The target is a DUF5615 domain-containing protein from Cyanophyceae, or possibly one domain of it.

Target sequence: MKILLDECIDRRLTQEFAPYSHLELETVRSMGWTGIKNGQLLKLVAANFDVFITVDQGMRHEQNLKQFELIIVILKTFSNRLTDLREVVPQIVESLDKAERGKAILISQT

Starting minibinder sequence: PSISIKPVDMRRDGGRRRTALVLRIPLPEDIDVVIIIPNLRRAEEEIREALREEGASEEVVEEALRLYRSFRSQ

Computed backbone of the complex, before any changes:
Amino acid sequence: MKILLDECIDRRLTQEFAPYSHLELETVRSMGWTGIKNGQLLKLVAANFDVFITVDQGMRHEQNLKQFELIIVILKTFSNRLTDLREVVPQIVESLDKAERGKAILISQT
Amino acid sequence: PSISIKPVDMRRDGGRRRTALVLRIPLPEDIDVVIIIPNLRRAEEEIREALREEGASEEVVEEALRLYRSFRSQ
């Protein structure tokens, strides 16, 4: 399962996925896709990846999510710092086990 | 798909593990909400606030609270 981390996510978060050998991670920065707008970005991601992970909560309102055939994971943690993001990695992985393409998963840490 | 609830272990500052509750709530328009509740003393308030913020109907909020109360009573 190929996962792309959005450009605003600390790339060190990829290390937290190391225990999950069935997951392959890349970042928007490592792909050279920084600065591409959401609609155009999602087309590129859907062609190359299974999952897109972002902290952009506005992504839930992106029209026609189903049309992209992509699993979108939106993280709503206390902060976007690595220490807070790493806390939810187990829940990201578990949520992906039953995820459906064209659906969004909002992970909210209260 | 139905609402589900389960306990999970989480790390916090200083590497200490804490038990939290995770609720998964399917919403209309192809959105699943996964709520992680680390403080059970305010769990009902946290569930209500998080779901309302994401646009859940009051019927969904009340169903989530009924599930939480049932889980807590075990």

However plausible they look, all structures and binding effects here are computed predictions, and none has been measured.

## Variant 1: M10L

Does the M10L variant bind less or more avidly than the starting design, our first template?

Prediction: About equally avidly. On the binder's first strand, Met10 only grazes target Glu87 and Gln109, and leucine still brushes Glu87. Salt bridges appear from binder Asp30 to target Lys66 and binder Asp32 to target Lys103, without evident benefit. The template stays.

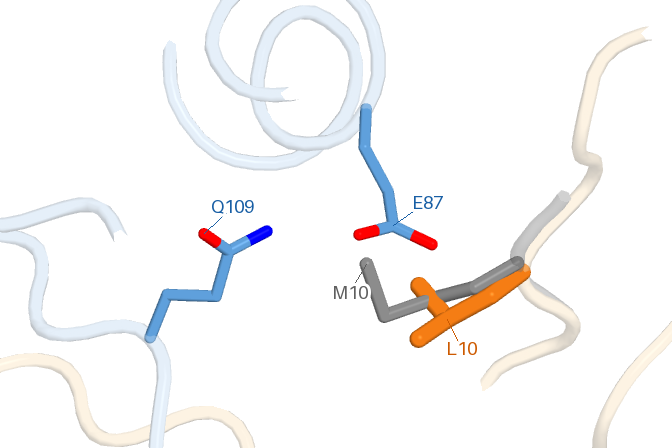
M10L near Glu87 and Gln109, with the old side chain gray, the new one orange and target residues blue. Here and below, any dashes link polar atoms that lie close in one sampled model; some don't hold up in repeat predictions, and the text doesn't count them.

## Variant 2: I31P

Is complex formation favored or disfavored by I31P?

Prediction: Strongly disfavored. Ile31 rests against target Arg60, and with proline the complex cannot be placed reliably. Its neighbors on the binder's third strand hydrogen-bond to the target's backbone, so proline, which restricts the chain and lacks an amide hydrogen, probably distorts that pairing. Isoleucine stays.

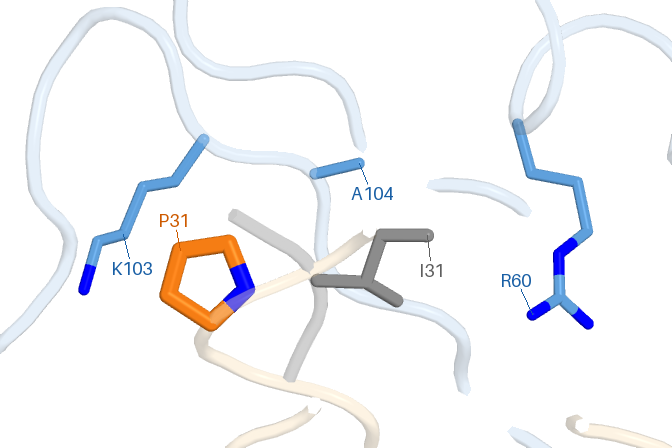
I31P laid onto the template's pose, with target Arg60, Lys103 and Ala104.

## Variant 3: R24T and E46D

Would you expect R24T with E46D to improve, impair or maintain binding?

Prediction: Likely maintain. Arg24, on the second strand, loses a faint contact with target Lys98. In the first helix, aspartate skims target Thr110 just as Glu46 does. Such marginal contacts seem to matter little, and neither mutation is kept.

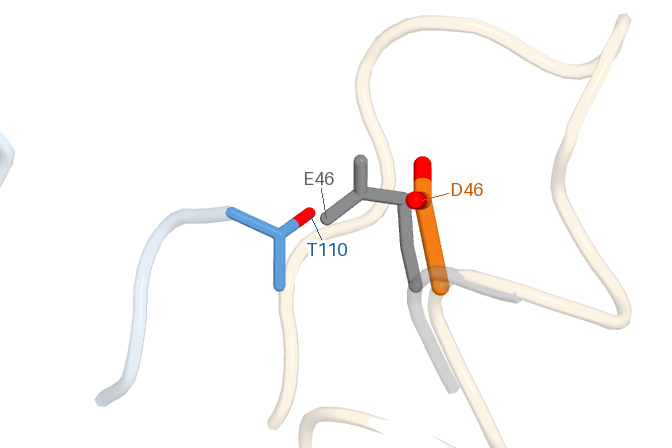
E46D beside target Thr110.

## Variant 4: I31L and D32T

Up, down or flat: how do I31L and D32T together affect binding?

Prediction: Up. On the third strand, Leu31 keeps isoleucine's contact with target Arg60 and also reaches Ala104. Thr32 preserves aspartate's backbone hydrogen bonds to target Ala104 and Leu106, and binder Asp30 gains a salt bridge to target Lys66. Broader packing and threonine's preference for strands could both help, but their effects cannot be separated. This variant becomes the template.

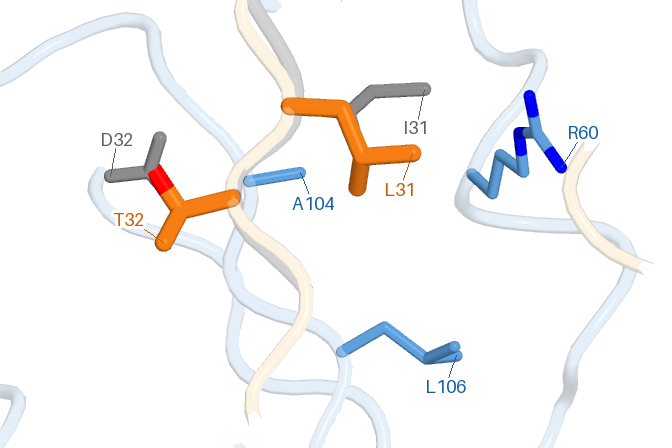
I31L and D32T with target Arg60, Ala104 and Leu106.

## Variant 5: K6R

True or false: relative to the template, K6R would favor binding.

Prediction: False; binding is essentially unaffected. Lysine and arginine both form a salt bridge from the first strand to target Glu94, so either positive side chain appears to serve. Lys6 remains.

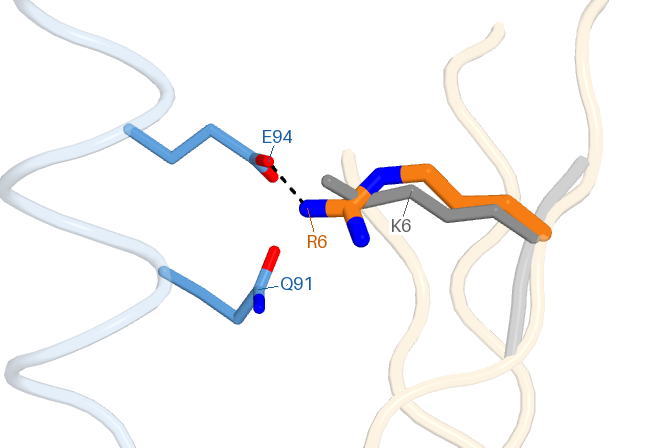
K6R with target Gln91 and Glu94.

## Variant 6: R12G and V34I

Does the variant carrying R12G and V34I bind less or more avidly than the template?

Prediction: About equally avidly. Glycine removes loop residue Arg12's packing and salt bridge with target Glu87. On the third strand, Ile34 retains valine's backbone bonds to target Leu106 and Ser108 and its contact with Ile107, while adding Ile105. The changes may offset each other, or both may be minor. Neither is adopted.

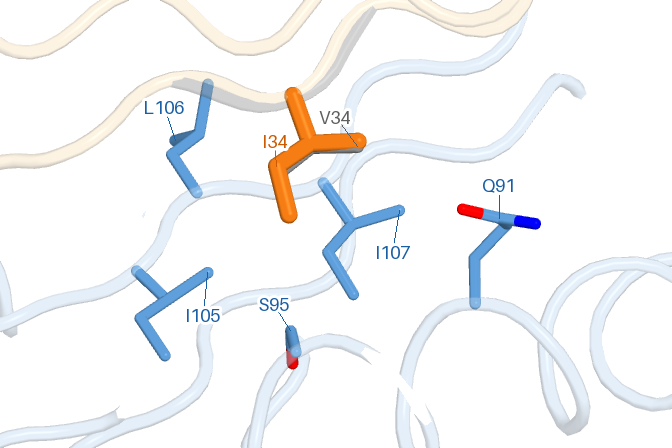
V34I among target Gln91, Ser95, Ile105, Leu106 and Ile107.

## Variant 7: R24T and E54Q

Is complex formation favored or disfavored by R24T with E54Q?

Prediction: Neither. Threonine gives up the contact Arg24 makes with target Lys98 in this template. In the first helix, Gln54 loses glutamate's salt bridges to target Arg60 and Lys76, but still hydrogen-bonds to Arg60 and lies against Leu106. The negative charge therefore looks dispensable. The template is unchanged.

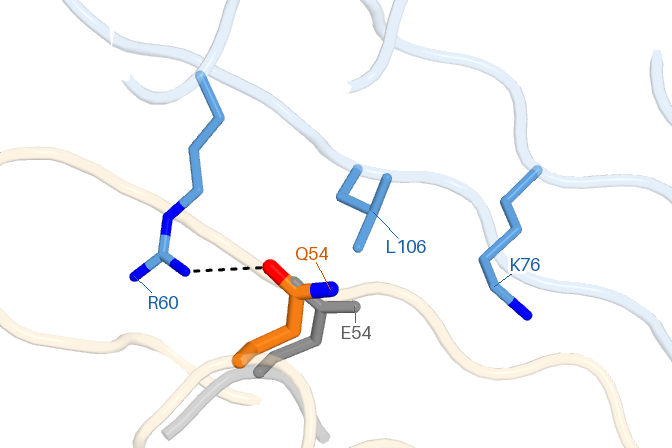
E54Q with target Arg60, Lys76 and Leu106.

## Variant 8: D13A

Estimate whether D13A improves, impairs or maintains binding.

Prediction: Likely maintains. Binder loop residue Asp13 has no lasting target contact. Alanine brings a backbone hydrogen bond to target Glu87, apparently worth little in a loop, and is not retained.

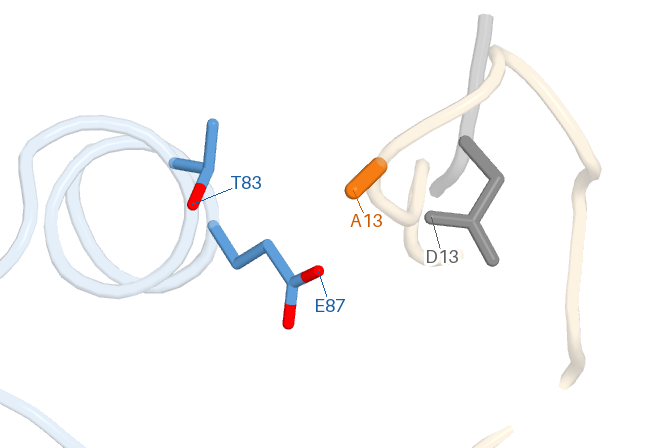
D13A near target Thr83 and Glu87.

## Variant 9: V34M and I36H

Up, down or flat: what do V34M and I36H do to binding?

Prediction: Sharply down, with no dependable arrangement of the complex. In the template, both third-strand residues bond to the target's backbone, while Val34 meets target Ile107 and Ile36 nestles against Val88, Gln91 and Gln109. Flexible methionine and polar histidine may fit poorly where branched hydrophobic residues support the strand, though either alone could be responsible. Both are discarded.

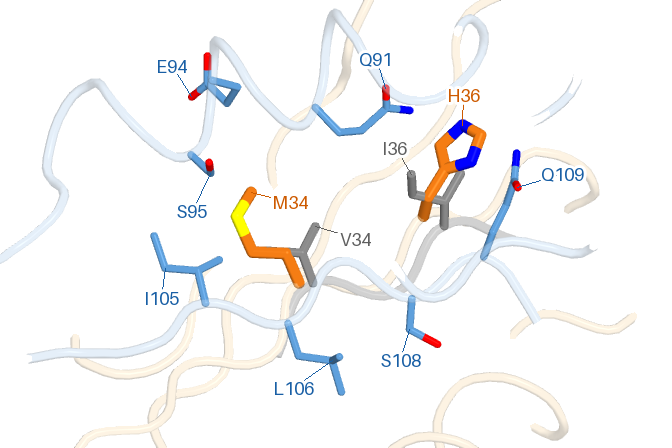
V34M and I36H with target Gln91, Glu94, Ser95, Ile105, Leu106, Ser108 and Gln109.

## Variant 10: R24K

True or false: R24K would favor binding over the template.

Prediction: False; binding stays about level. Lysine trades this second-strand arginine's contact with target Lys98 for a salt bridge to Glu94. Binder Lys6 already pairs with that glutamate, which may limit the benefit. Arg24 stays.

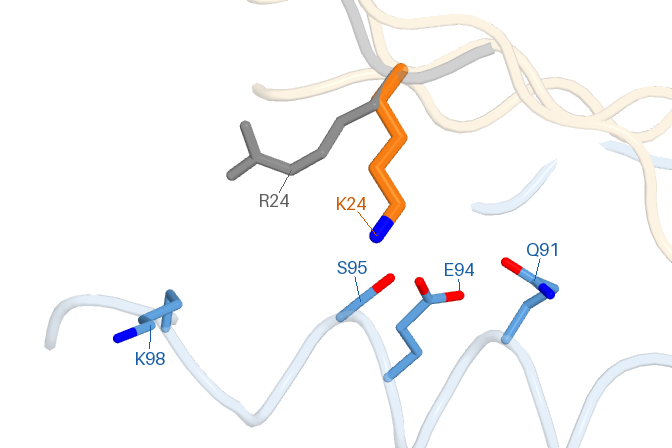
R24K with target Gln91, Glu94, Ser95 and Lys98.

## Variant 11: I37V

Does the I37V variant bind less or more avidly than the template?

Prediction: About equally avidly. Ile37, on the third strand, scarcely reaches target Thr110, and the shorter valine has no persistent contact. There seems little to lose here, and the template stands.

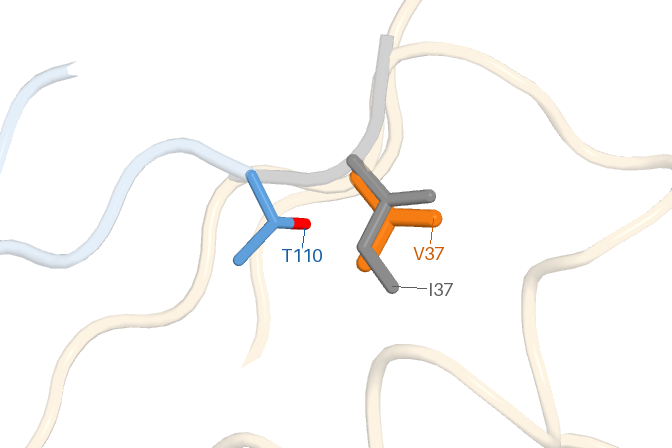
I37V beside target Thr110.

## Variant 12: V33A and E46R

Is complex formation favored or disfavored by V33A with E46R?

Prediction: Neither. Alanine reduces third-strand Val33's packing against target Leu106 to a light touch. In the helix, arginine loses the hydrogen bond Glu46 makes to target Thr110 in this template. Neither interaction appears essential, and the mutations are set aside.

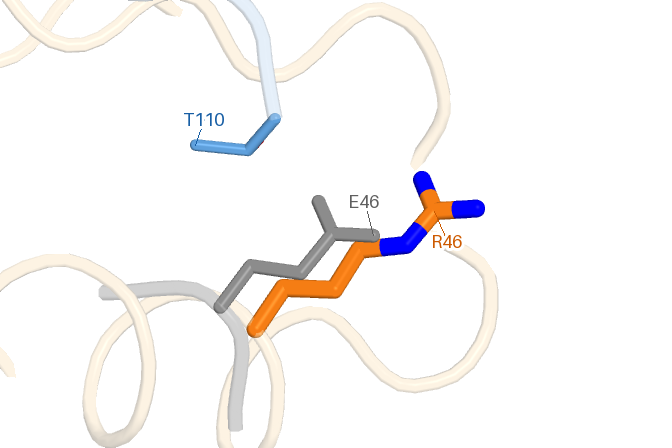
E46R beside target Thr110.

## Variant 13: E54D

Would you expect E54D to improve, impair or maintain binding?

Prediction: Likely maintain. The shorter acid loses its salt bridge to target Arg60, but keeps the backbone hydrogen bond to that residue, the bridge to Lys76 and the contact with Leu106. As with glutamine, the preserved contacts may suffice. Glu54 remains.

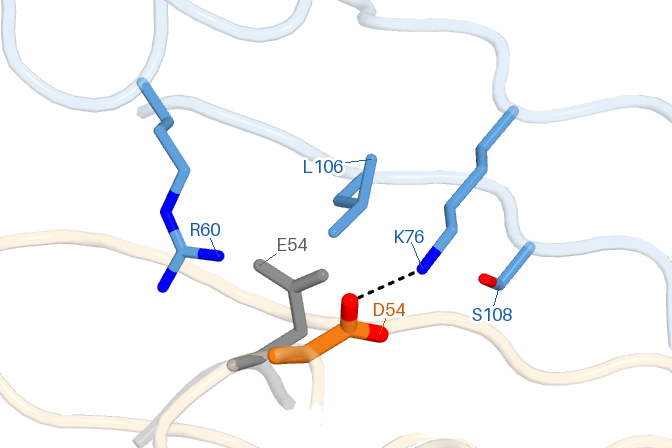
E54D with target Arg60, Lys76, Leu106 and Ser108.

## Variant 14: A50V

Up, down or flat: how does A50V affect binding?

Prediction: Up. Ala50, in the first helix, makes no sustained target contact, whereas valine reaches target Ser108, plausibly filling a gap beside the paired strands. Binder Arg24 also gains a hydrogen bond to target Ser95, and binder Pro38 settles against Gln109. These gains seem to outweigh losing binder Ile36's backbone bond to Thr110 and binder Glu54's bridge to Lys76. A50V joins the template.

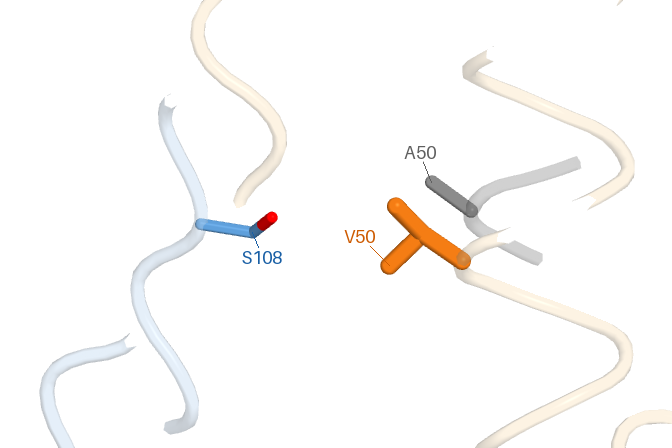
A50V beside target Ser108.

## Variant 15: T32L

True or false: relative to the template, T32L would favor binding.

Prediction: False; binding is largely unaffected. Leucine keeps the third strand's backbone bonds to target Ala104 and Leu106 and adds packing against Ile105, while binder Glu46 loses its hydrogen bond to Thr110. Position 32 seems to work mainly through its backbone. Threonine stays.

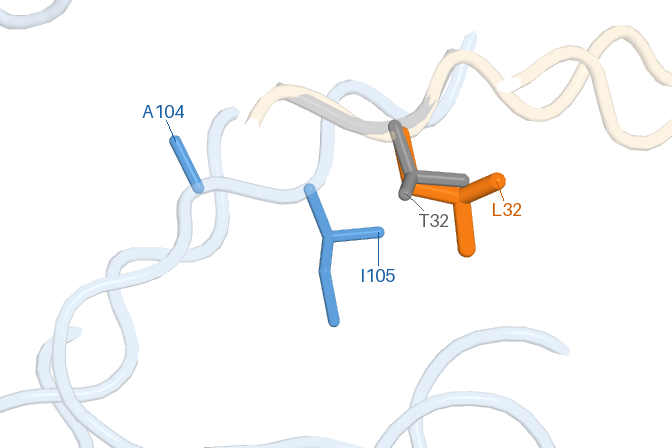
T32L with target Ala104 and Ile105.

## Variant 16: R12N and V33M

Does the variant carrying R12N and V33M bind less or more avidly than the template?

Prediction: Less avidly. Asparagine removes what is now a slight contact between loop residue Arg12 and target Glu87. On the third strand, Met33 presses against target Leu106, which valine only brushes in this template. Binder Glu54 regains its bridge to Lys76, but binder Val50 loses contact with Ser108 and Pro38 with Gln109. Methionine's bulk may push the helix away, although neither mutation is tested alone. The template is kept.

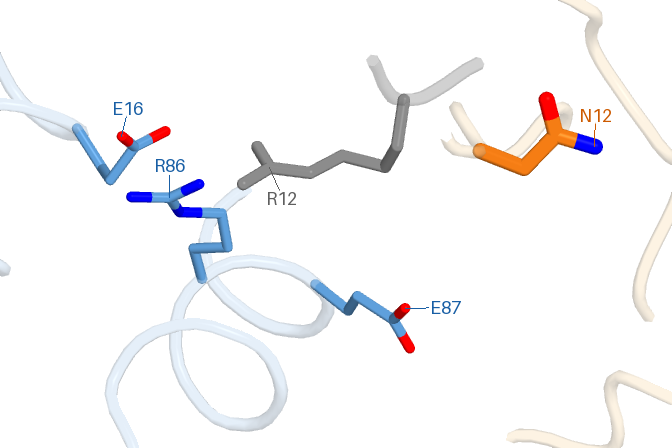
R12N near target Glu16, Arg86 and Glu87.

## What the target wants

The best design is variant 14, carrying I31L, D32T and A50V, and it is predicted to bind far better than the start.

Final sequence: PSISIKPVDMRRDGGRRRTALVLRIPLPEDLTVVIIIPNLRRAEEEIREVLREEGASEEVVEEALRLYRSFRSQ

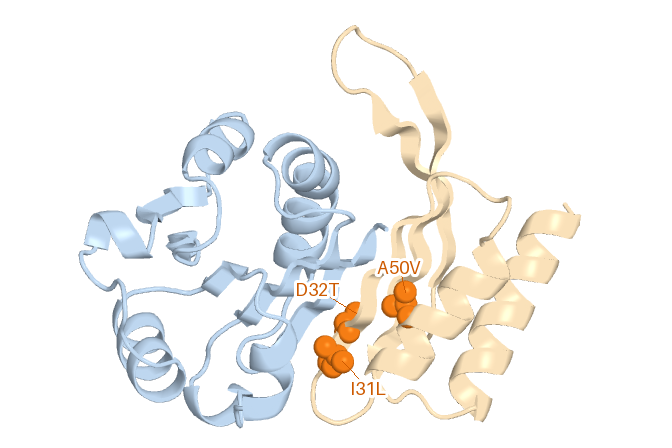
The final complex, with the target pale blue, the binder pale orange and side chains that differ from the start as orange spheres.

The predictions favor a regular binder strand, with positions 30, 32, 34 and 36 hydrogen-bonding to the backbone of target Ala104, Leu106 and Ser108. They support branched hydrophobic side chains along it: leucine at 31 against Arg60 and Ala104, valine or isoleucine at 34 against Ile107, and isoleucine at 36 against Val88 and Gln91. Threonine or leucine suits position 32. From the helix, valine at 50 against Ser108 gives the only predicted gain traceable to a single mutation.

Around this core, binder position 6 accepts either lysine or arginine opposite Glu94, and position 54 accepts glutamate, aspartate or glutamine near Arg60. Binder Val22 against Gln91 and Glu53 opposite Lys76 appear in both the starting and final models but are untested. Adding peripheral salt bridges brings little predicted reward. The models argue strongly against proline at 31 and against Met34 combined with His36, and less strongly against Asn12 combined with Met33.